# Substitutions in a minibinder against a Eubacteriales response regulator

The target was a response regulator from Eubacteriales, possibly a single domain of the protein.

Target sequence: MKIAISANQEDAKLLRRLVLDYCTEYNYYPNIELFENRERIIQSMMKISYEIVIVAIDRAKGMEAVKHIHLRNPKANIIWFSDDEDFAGFAFENGVKQFALRPISKEKLEEGLQCSGIMPERSNLCSVHLKG

Starting binder sequence: MSEELKKIYEELLEDLEILGVIGKEISAKIASAATKVYSGETDKIEKKVEEMEEKIEEASKYSSSEAYLIKYILKKIRDFVIVKLKKIIKEKE

Structure prediction before any mutation:
């Protein structure tokens, strides 16, 4: 499983730590790549198919990044942290698995990973039947 | 202008640069309106808000992505106008 993180250095380090902590707890061992630059992630996507792409880029730059990532691989599960709720409509129309407002939190990231298919085996099936 | 207004204006210009990649004509029209508000051409602030709302309606003719970005930027301009008006009212008290 390959995960890309597109964010500034500080956010990327935080997100990588949170992803690793969650995934290893549930026996997922992802290959995580960090990108500070939109052009570099798009170049990498020409060669690599990421199952999950985490974007933490504010304002219009974030929307532009999400648009290009989705156009490059519509199957990628995008988790997007933004500073502005006004992008939520765009997020839903472009197949973003989770749109969340800053601040970046463990809980928001874990929810996005679950929506992207990284789930405890019994949690997904059991929750659907029990809530039913 | 306050540091608050300057920051909002600078971020608006940065966001318009992204829009300029998608639609140069629309970006230029919005940038002109934003500059006029920032530079103190505010005797017709309400008219400028109405003009921005017309631009939002026109923007609905573009693709979904362009429409969302134009709407986002126009809302930021409206917020900028509101902040400026609040300062004017406060200074008169």
């Amino acid at each position: 499983m390959k995960i890309a993180i597109s964010a500034n250095q500080e956010d990327a380090k935080l997100l990588r730590r949170l992803v690793l902590d969650y995934c290893t707890e549930y026996n997922y061992y992802p290959n995580i790549e960090l990108f500070e630059n939109r052009e570099r992630i798009i170049q990498s996507m020409m060669k690599i198919s990421y199952e999950i792409v985490i974007v933490a880029i504010d304002r219009a730059k974030g929307m532009e990044a999400v648009k290009h990532i989705h156009l490059r691989n519509p199957k990628a599960n995008i988790i997007w942290f933004s500073d502005d709720e006004d992008f939520a409509g765009f997020a839903f129309e472009n197949g973003v698995k989770q749109f969340a407002l800053r601040p970046i939190s463990k809980e928001k990231l874990e929810e996005g990973l679950q929506c992207s298919g990284i789930m405890p085996e019994r949690s997904n099936l059991c929750s659907v039947h029990l809530k039913g | 202008m306050s540091e608050e207004l300057k920051k909002i204006y600078e971020e608006l210009l940065e966001d318009l640069e992204i829009l300029g990649v998608i639609g140069k004509e629309i970006s230029a029209k919005i940038a002109s309106a934003a500059t006029k508000v920032y530079s103190g051409e505010t005797d017709k602030i309400e008219k400028k808000v109405e003009e921005m709302e017309e631009k939002i309606e026109e923007a609905s003719k573009y693709s979904s992505s362009e429409a969302y970005l134009i709407k986002y930027i126009l809302k930021k301009i409206r917020d900028f106008v509101i902040v400026k008006l609040k300062k004017i009212i406060k200074e008169k008290e």

All structures and binding effects described here were predicted by computation, and none was measured.

## D15N

D15N, in the binder's first helix, weakened predicted binding. It exchanged a carboxylate for a neutral amide, but neither the starting design nor the variant could be placed reliably on the target, so no contact explained the loss. The starting sequence remained the working design.

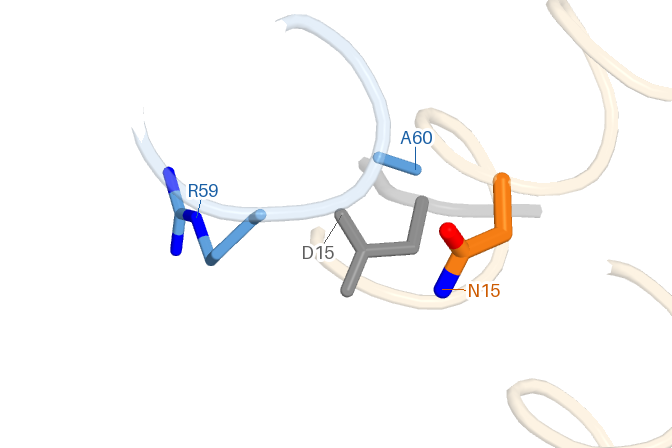
D15N near target R59 and A60, with the old side chain in gray, the new one in orange and target residues in blue. Only one of the repeated predictions is pictured each time, with dashes for its possible hydrogen bonds; only those that persist from model to model count as bonds in the text.

## D15A, I18K, S64A and K75I

Predicted affinity decreased with D15A and I18K in helix 1, S64A in a loop and K75I in helix 4. The binder still had no well-defined position, and no single substitution could be blamed. All four were dropped.

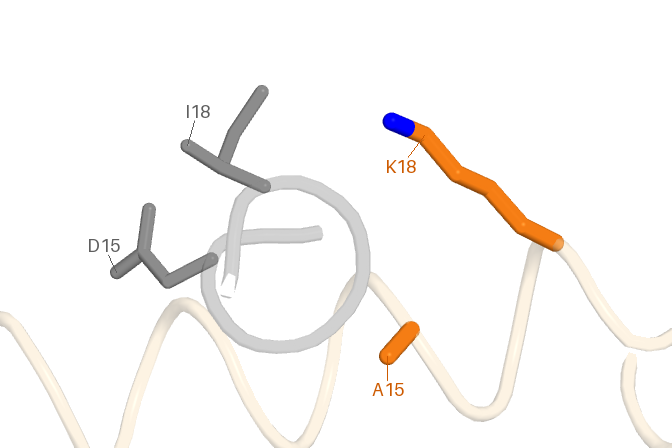
D15A and I18K, with the old binder laid onto the new pose and no target residue close enough to draw.

## K75H

K75H alone gave weaker predicted binding. Histidine is shorter than lysine and mostly uncharged at neutral pH, but with the docking still uncertain, the loss could not be traced to a partner. K75 stayed.

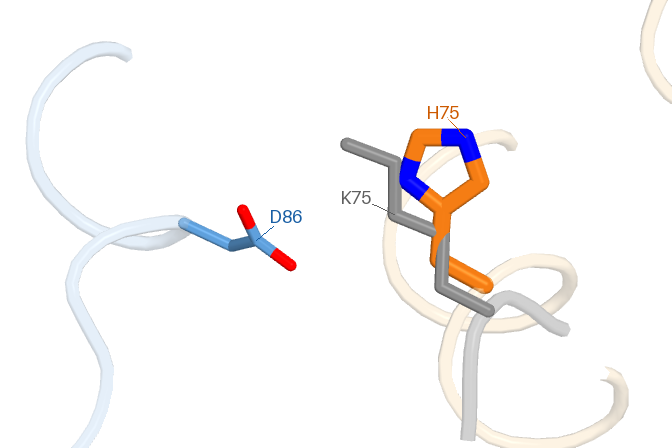
K75H beside target D86.

## L69W

With L69W in helix 4, predicted affinity fell. The indole may have been too bulky, although neither model was dependable enough to show that. Leucine was retained.

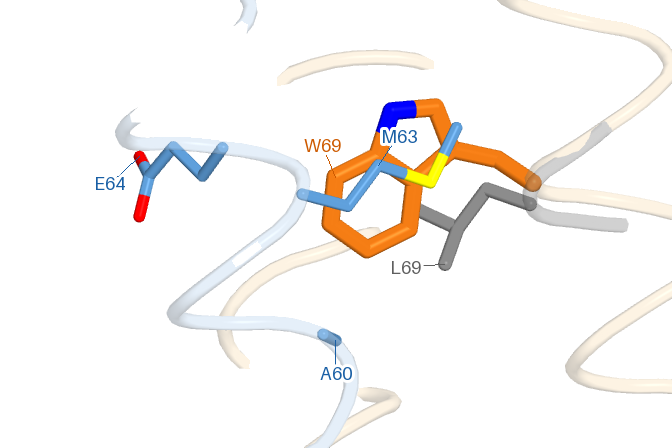
L69W with target A60, M63 and E64.

## V83L

V83L, further along helix 4, strengthened predicted binding. The binder now adopted a credible pose, yet L83 made no lasting contact with the target. The effect was presumably indirect, perhaps through leucine's greater helix propensity or better packing within the binder. This variant became the working design.

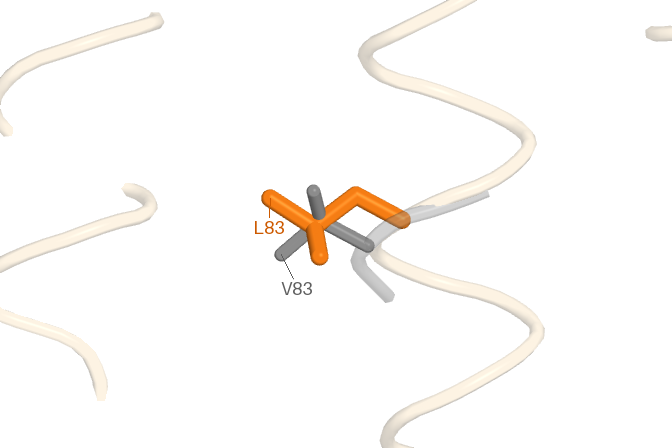
V83L, with the old binder laid onto the new pose and no target residue within drawing range.

## K76R

Predicted affinity increased with K76R in helix 4. The lysine had formed a salt bridge with target D84, whereas the arginine lacked that bridge and lay near the like charge of target R59. Those contacts did not account for the gain, but R76 was carried forward.

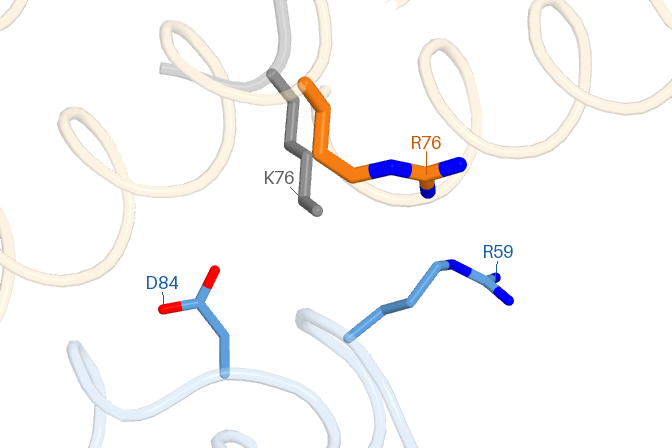
K76R with target R59 and D84.

## D15R

D15R made predicted binding much weaker. In the working design, binder D15 lay against target R59 and A60, paired with the charge of R59 and accepted a hydrogen bond from the A60 backbone. Arginine could do neither polar job, and the pose became unreliable. Together with the earlier loss from asparagine, this suggested that the site needed a negative charge. D15 was kept.

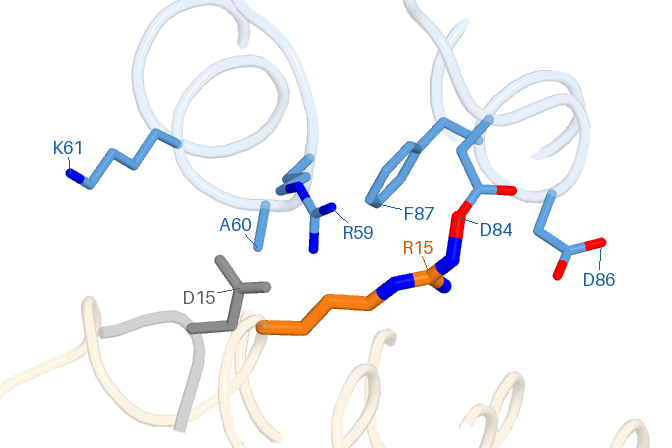
D15R among target R59, A60, K61, D84, D86 and F87.

## K75F

Predicted affinity dropped sharply with K75F. Binder K75 had bridged two target carboxylates, D84 and D86, and with phenylalanine there the complex lost its defined arrangement. A ring offers that acidic pair no countercharge, which may also have been histidine's shortcoming. The lysine remained.

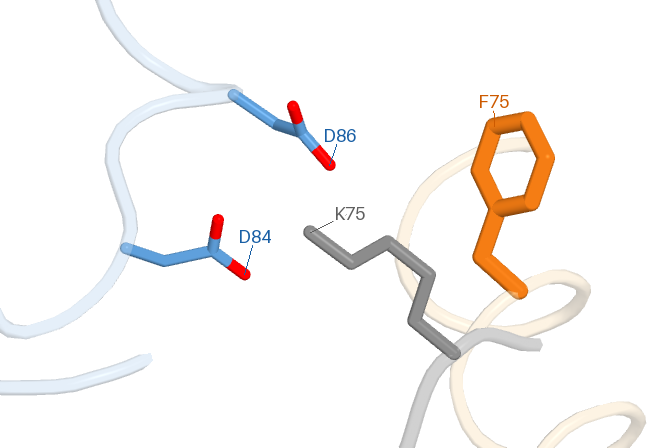
K75F next to target D84 and D86.

## I18M and Y68W

The pair I18M and Y68W weakened predicted binding. Binder I18 had rested on target A60, K61 and E64, while Y68, in helix 4, covered target G89, F90 and E93 and hydrogen-bonded to E93. The variant could not be docked with confidence. Either the more flexible methionine or the larger, hydroxyl-free tryptophan might have spoiled the fit, and neither was adopted.

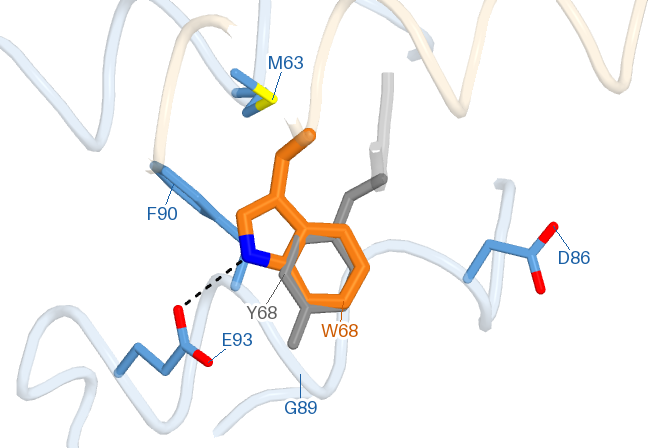
Y68W with target M63, D86, G89, F90 and E93.

## I45A and S63K

I45A and S63K left predicted affinity about the same. Binder position 45, in helix 3, had no persistent target contact with either side chain, and loop position 63 only grazed target E93 as serine or lysine. Binder Y68 lost its hydrogen bond to E93. The working design stayed as it was.

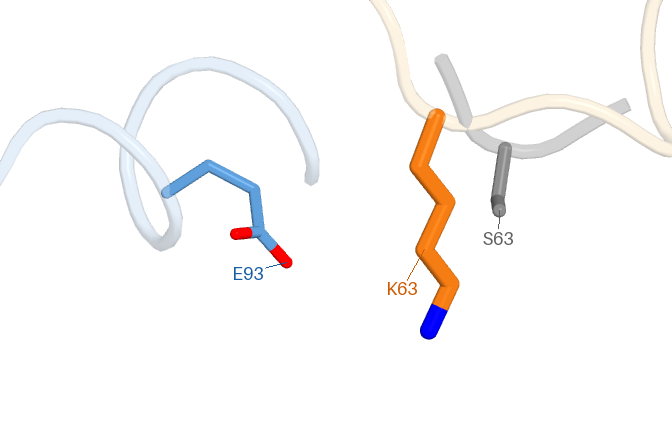
S63K near target E93.

## V21K

Predicted binding was stronger with V21K in helix 1. Valine had not engaged the target, but the longer, positively charged lysine formed a salt bridge with target E64. That new pairing was the likely source of the gain, and K21 joined the working design.

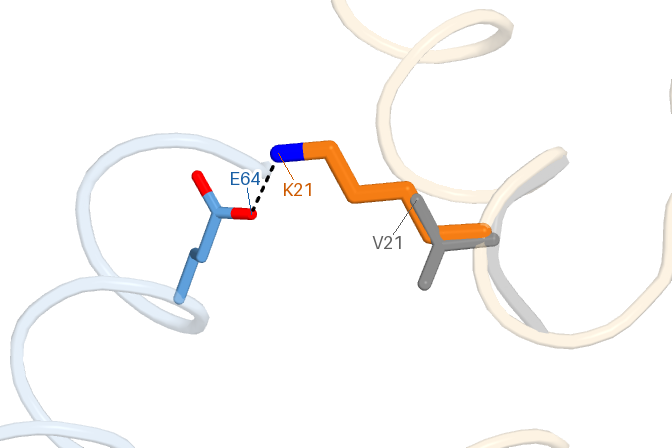
V21K and target E64.

## R76M

R76M caused a large decrease in predicted affinity. Methionine removed the apparent repulsion between binder R76 and target R59, yet the pose became uncertain. Since lysine and arginine had both supported a defined complex, positive charge near the target's acidic D83 and D84 probably mattered more than the nearby like charge. R76 was retained.

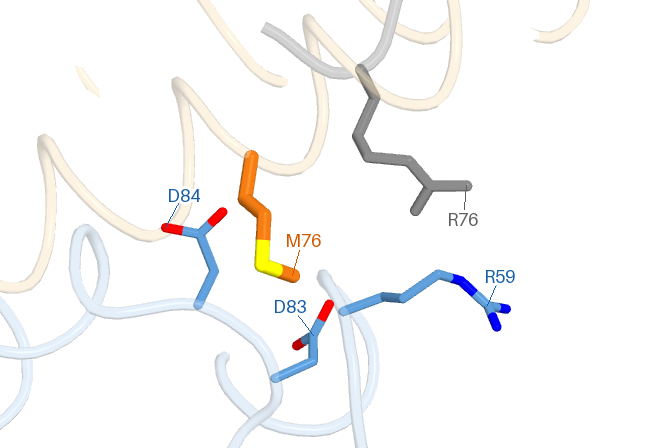
R76M with target R59, D83 and D84, the variant laid onto the earlier design's pose.

## I56R and S63K

Together, I56R and S63K increased predicted affinity. In helix 3, where isoleucine had made no regular target contact, R56 formed a salt bridge with target D86. Binder K71 meanwhile lost its packing and salt bridge with D86, and binder Y72 no longer pressed against target D83. Binder position 63 lost its slight touch on target E93. The arginine was the more plausible contributor, though it was not tested alone. Both substitutions were kept.

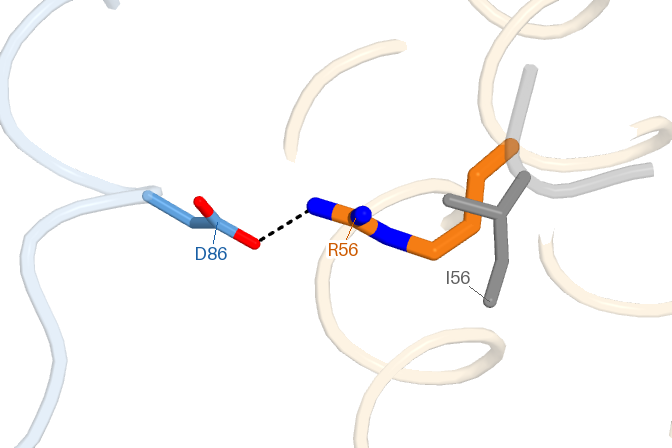
I56R beside target D86.

## E11R, E14K, R56E and K75E

Predicted binding became far weaker with the charge reversals E11R, E14K, R56E and K75E. In helix 1, binder E11 had paired with target R59, and E14 with R59 and K61. Binder R56 had paired with target D86, and K75 with D84 and D86. Each reversal put like charges where a salt bridge had been, which probably explained why no reliable pose survived, although their shares could not be separated. The variant was discarded.

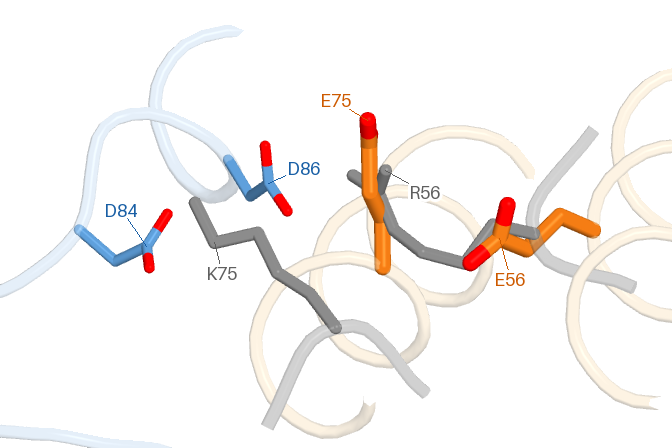
K75E and R56E with target D84 and D86, the variant laid onto the earlier design's pose.

## E3K and S65N

Predicted affinity was essentially unchanged by E3K and S65N. Binder position 3, early in helix 1, stayed out of the interface. In helix 4, S65 had touched target F90; asparagine kept that contact, reached target M63 and hydrogen-bonded to target N94. The extra contacts brought no net benefit, and the pair was not taken forward.

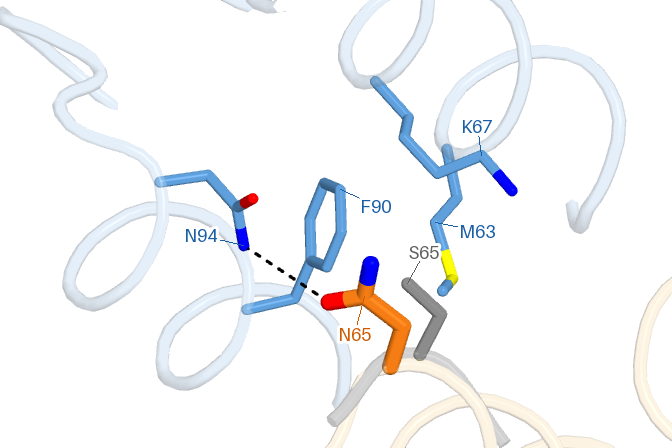
S65N with target M63, K67, F90 and N94.

## E11Q, K21R, Y72F and R76D

Combining E11Q, K21R, Y72F and R76D greatly decreased predicted affinity, and the binder's placement became doubtful. E11Q removed a charge that had paired with target R59. Binder Y72 had lain against target R59, D84 and F87, and phenylalanine lacked the hydroxyl for its hydrogen bond to D83. K21R preserved the charge between target E64 and R38, while R76D brought an acid toward the target's acidic loop. That reversal was a suspect given R76M, but it was not isolated. None of the four was kept.

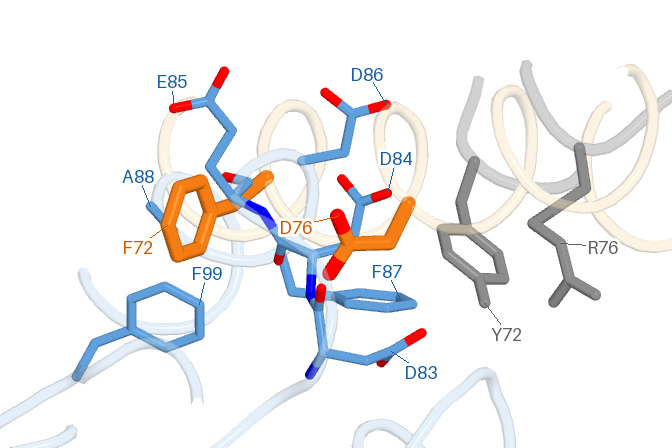
Y72F and R76D with target D83, D84, E85, D86, F87, A88 and F99, the variant laid onto the earlier design's pose.

## K92V

With K92V, at the end of helix 4, predicted binding was much weaker. Neither residue held a contact with the target, and the only difference noted elsewhere was a new hydrogen bond from binder S64 to target E93. The contacts left this large loss unexplained, and K92 stayed.

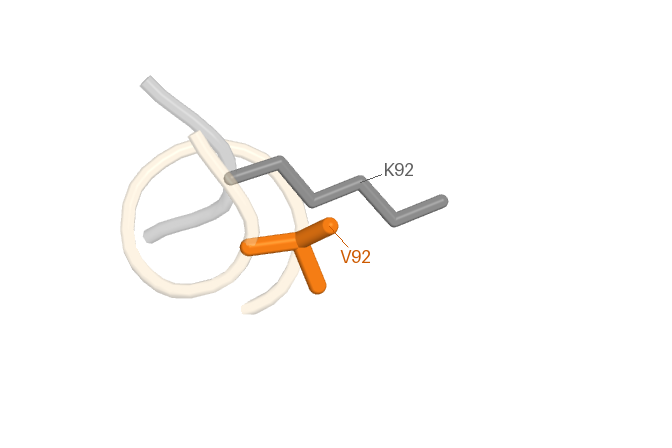
K92V, with the old binder laid onto the new pose and no target residue near enough to show.

## E3K, I18V, S64T and L85K

Predicted affinity rose with E3K, I18V, S64T and L85K. Only binder position 18 consistently touched the target, and the smaller valine met A60, K61 and E64 just as isoleucine had. Elsewhere, binder K63 gained a salt bridge with target E93, while Y68 lost its hydrogen bond to that residue. The new bridge may have helped, as may the added positive charge, but no one substitution could take the credit. All four entered the working design.

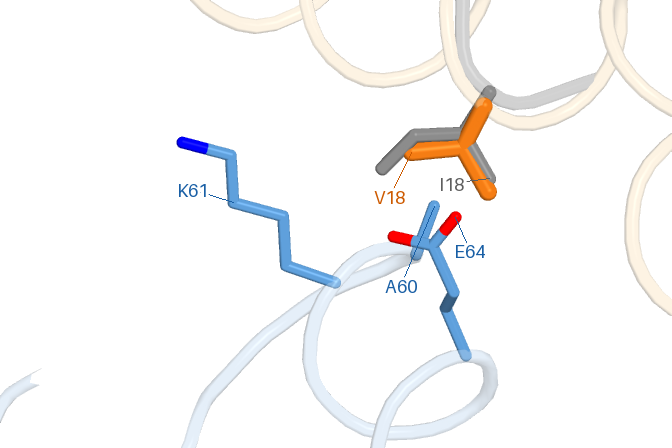
I18V against target A60, K61 and E64.

## S65N and I73V

S65N with I73V, both in helix 4, gave weaker predicted binding. Binder S65 by now lay against target K67 and hydrogen-bonded to it. Asparagine gave that up for contact with target M63 and F90, and binder Y68 also reached M63. Binder position 73 remained away from the target. The lost hydrogen bond or altered packing inside the binder could have been responsible, and the variant was set aside.

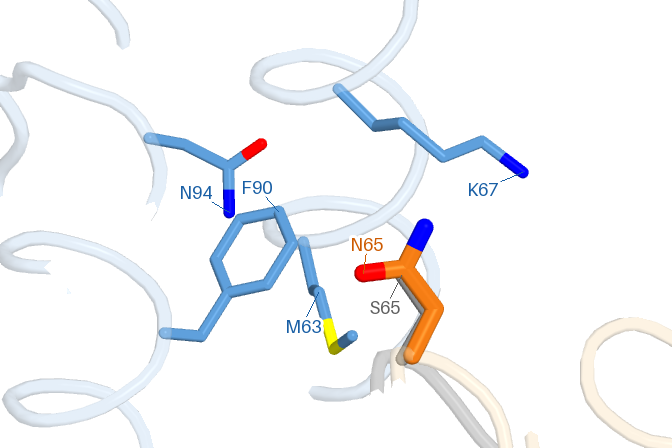
S65N among target M63, K67, F90 and N94.

## The final design

The best design carried E3K, I18V, V21K, I56R, S63K, S64T, K76R, V83L and L85K. Its predicted binding was far stronger than that of the starting design, and its interface was modelled with confidence.

Final binder sequence: MSKELKKIYEELLEDLEVLGKIGKEISAKIASAATKVYSGETDKIEKKVEEMEEKREEASKYKTSEAYLIKYILKRIRDFVILKKKKIIKEKE

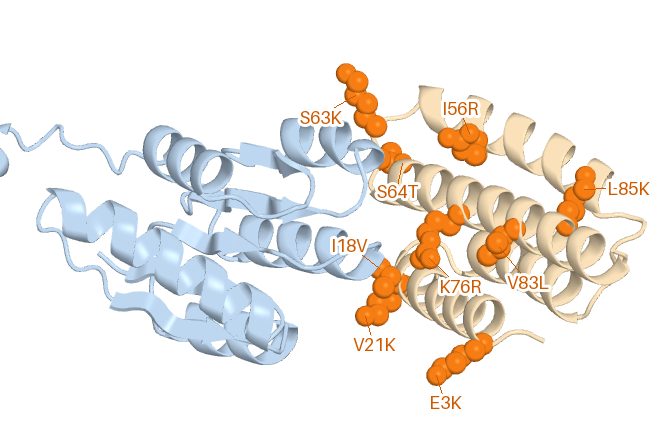
The final complex, with the target in pale blue, the binder in pale orange and side chains that differ from the start as orange spheres.

## What the target wants

The predictions favored a binder that matched two oppositely charged patches. Target R59 called for acids on helix 1, at E11, E14 and especially D15, which also bonded to the backbone of target A60. Target D84 and D86 called for positive charge on helix 4, with K75 bridging both and arginine preferred at position 76 despite its proximity to R59. Binder K21 and K63 added salt bridges to target E64 and E93. R56 arrived with a predicted gain, although its bridge to target D86 was not among the final contacts.

Around those charges, the favored design used aliphatic side chains at V18, against target A60, K61 and E64, and at L69, against A60 and M63. Binder Y68 covered target G89 and F90 and bonded to the G89 backbone, while Y72 lay on target R59, D84 and F87 and bonded to D83. A small hydroxyl at binder S65 served target K67.

The predictions argued against removing or reversing the charge at binder positions 15, 75 and 76, against tryptophan at 69 and, less certainly, against tryptophan at 68. They gave no reason to pursue extra contacts for their own sake, as S65N showed. They also favored leucine at binder position 83 and lysine at 92, so even residues outside the interface could not be assumed free to change.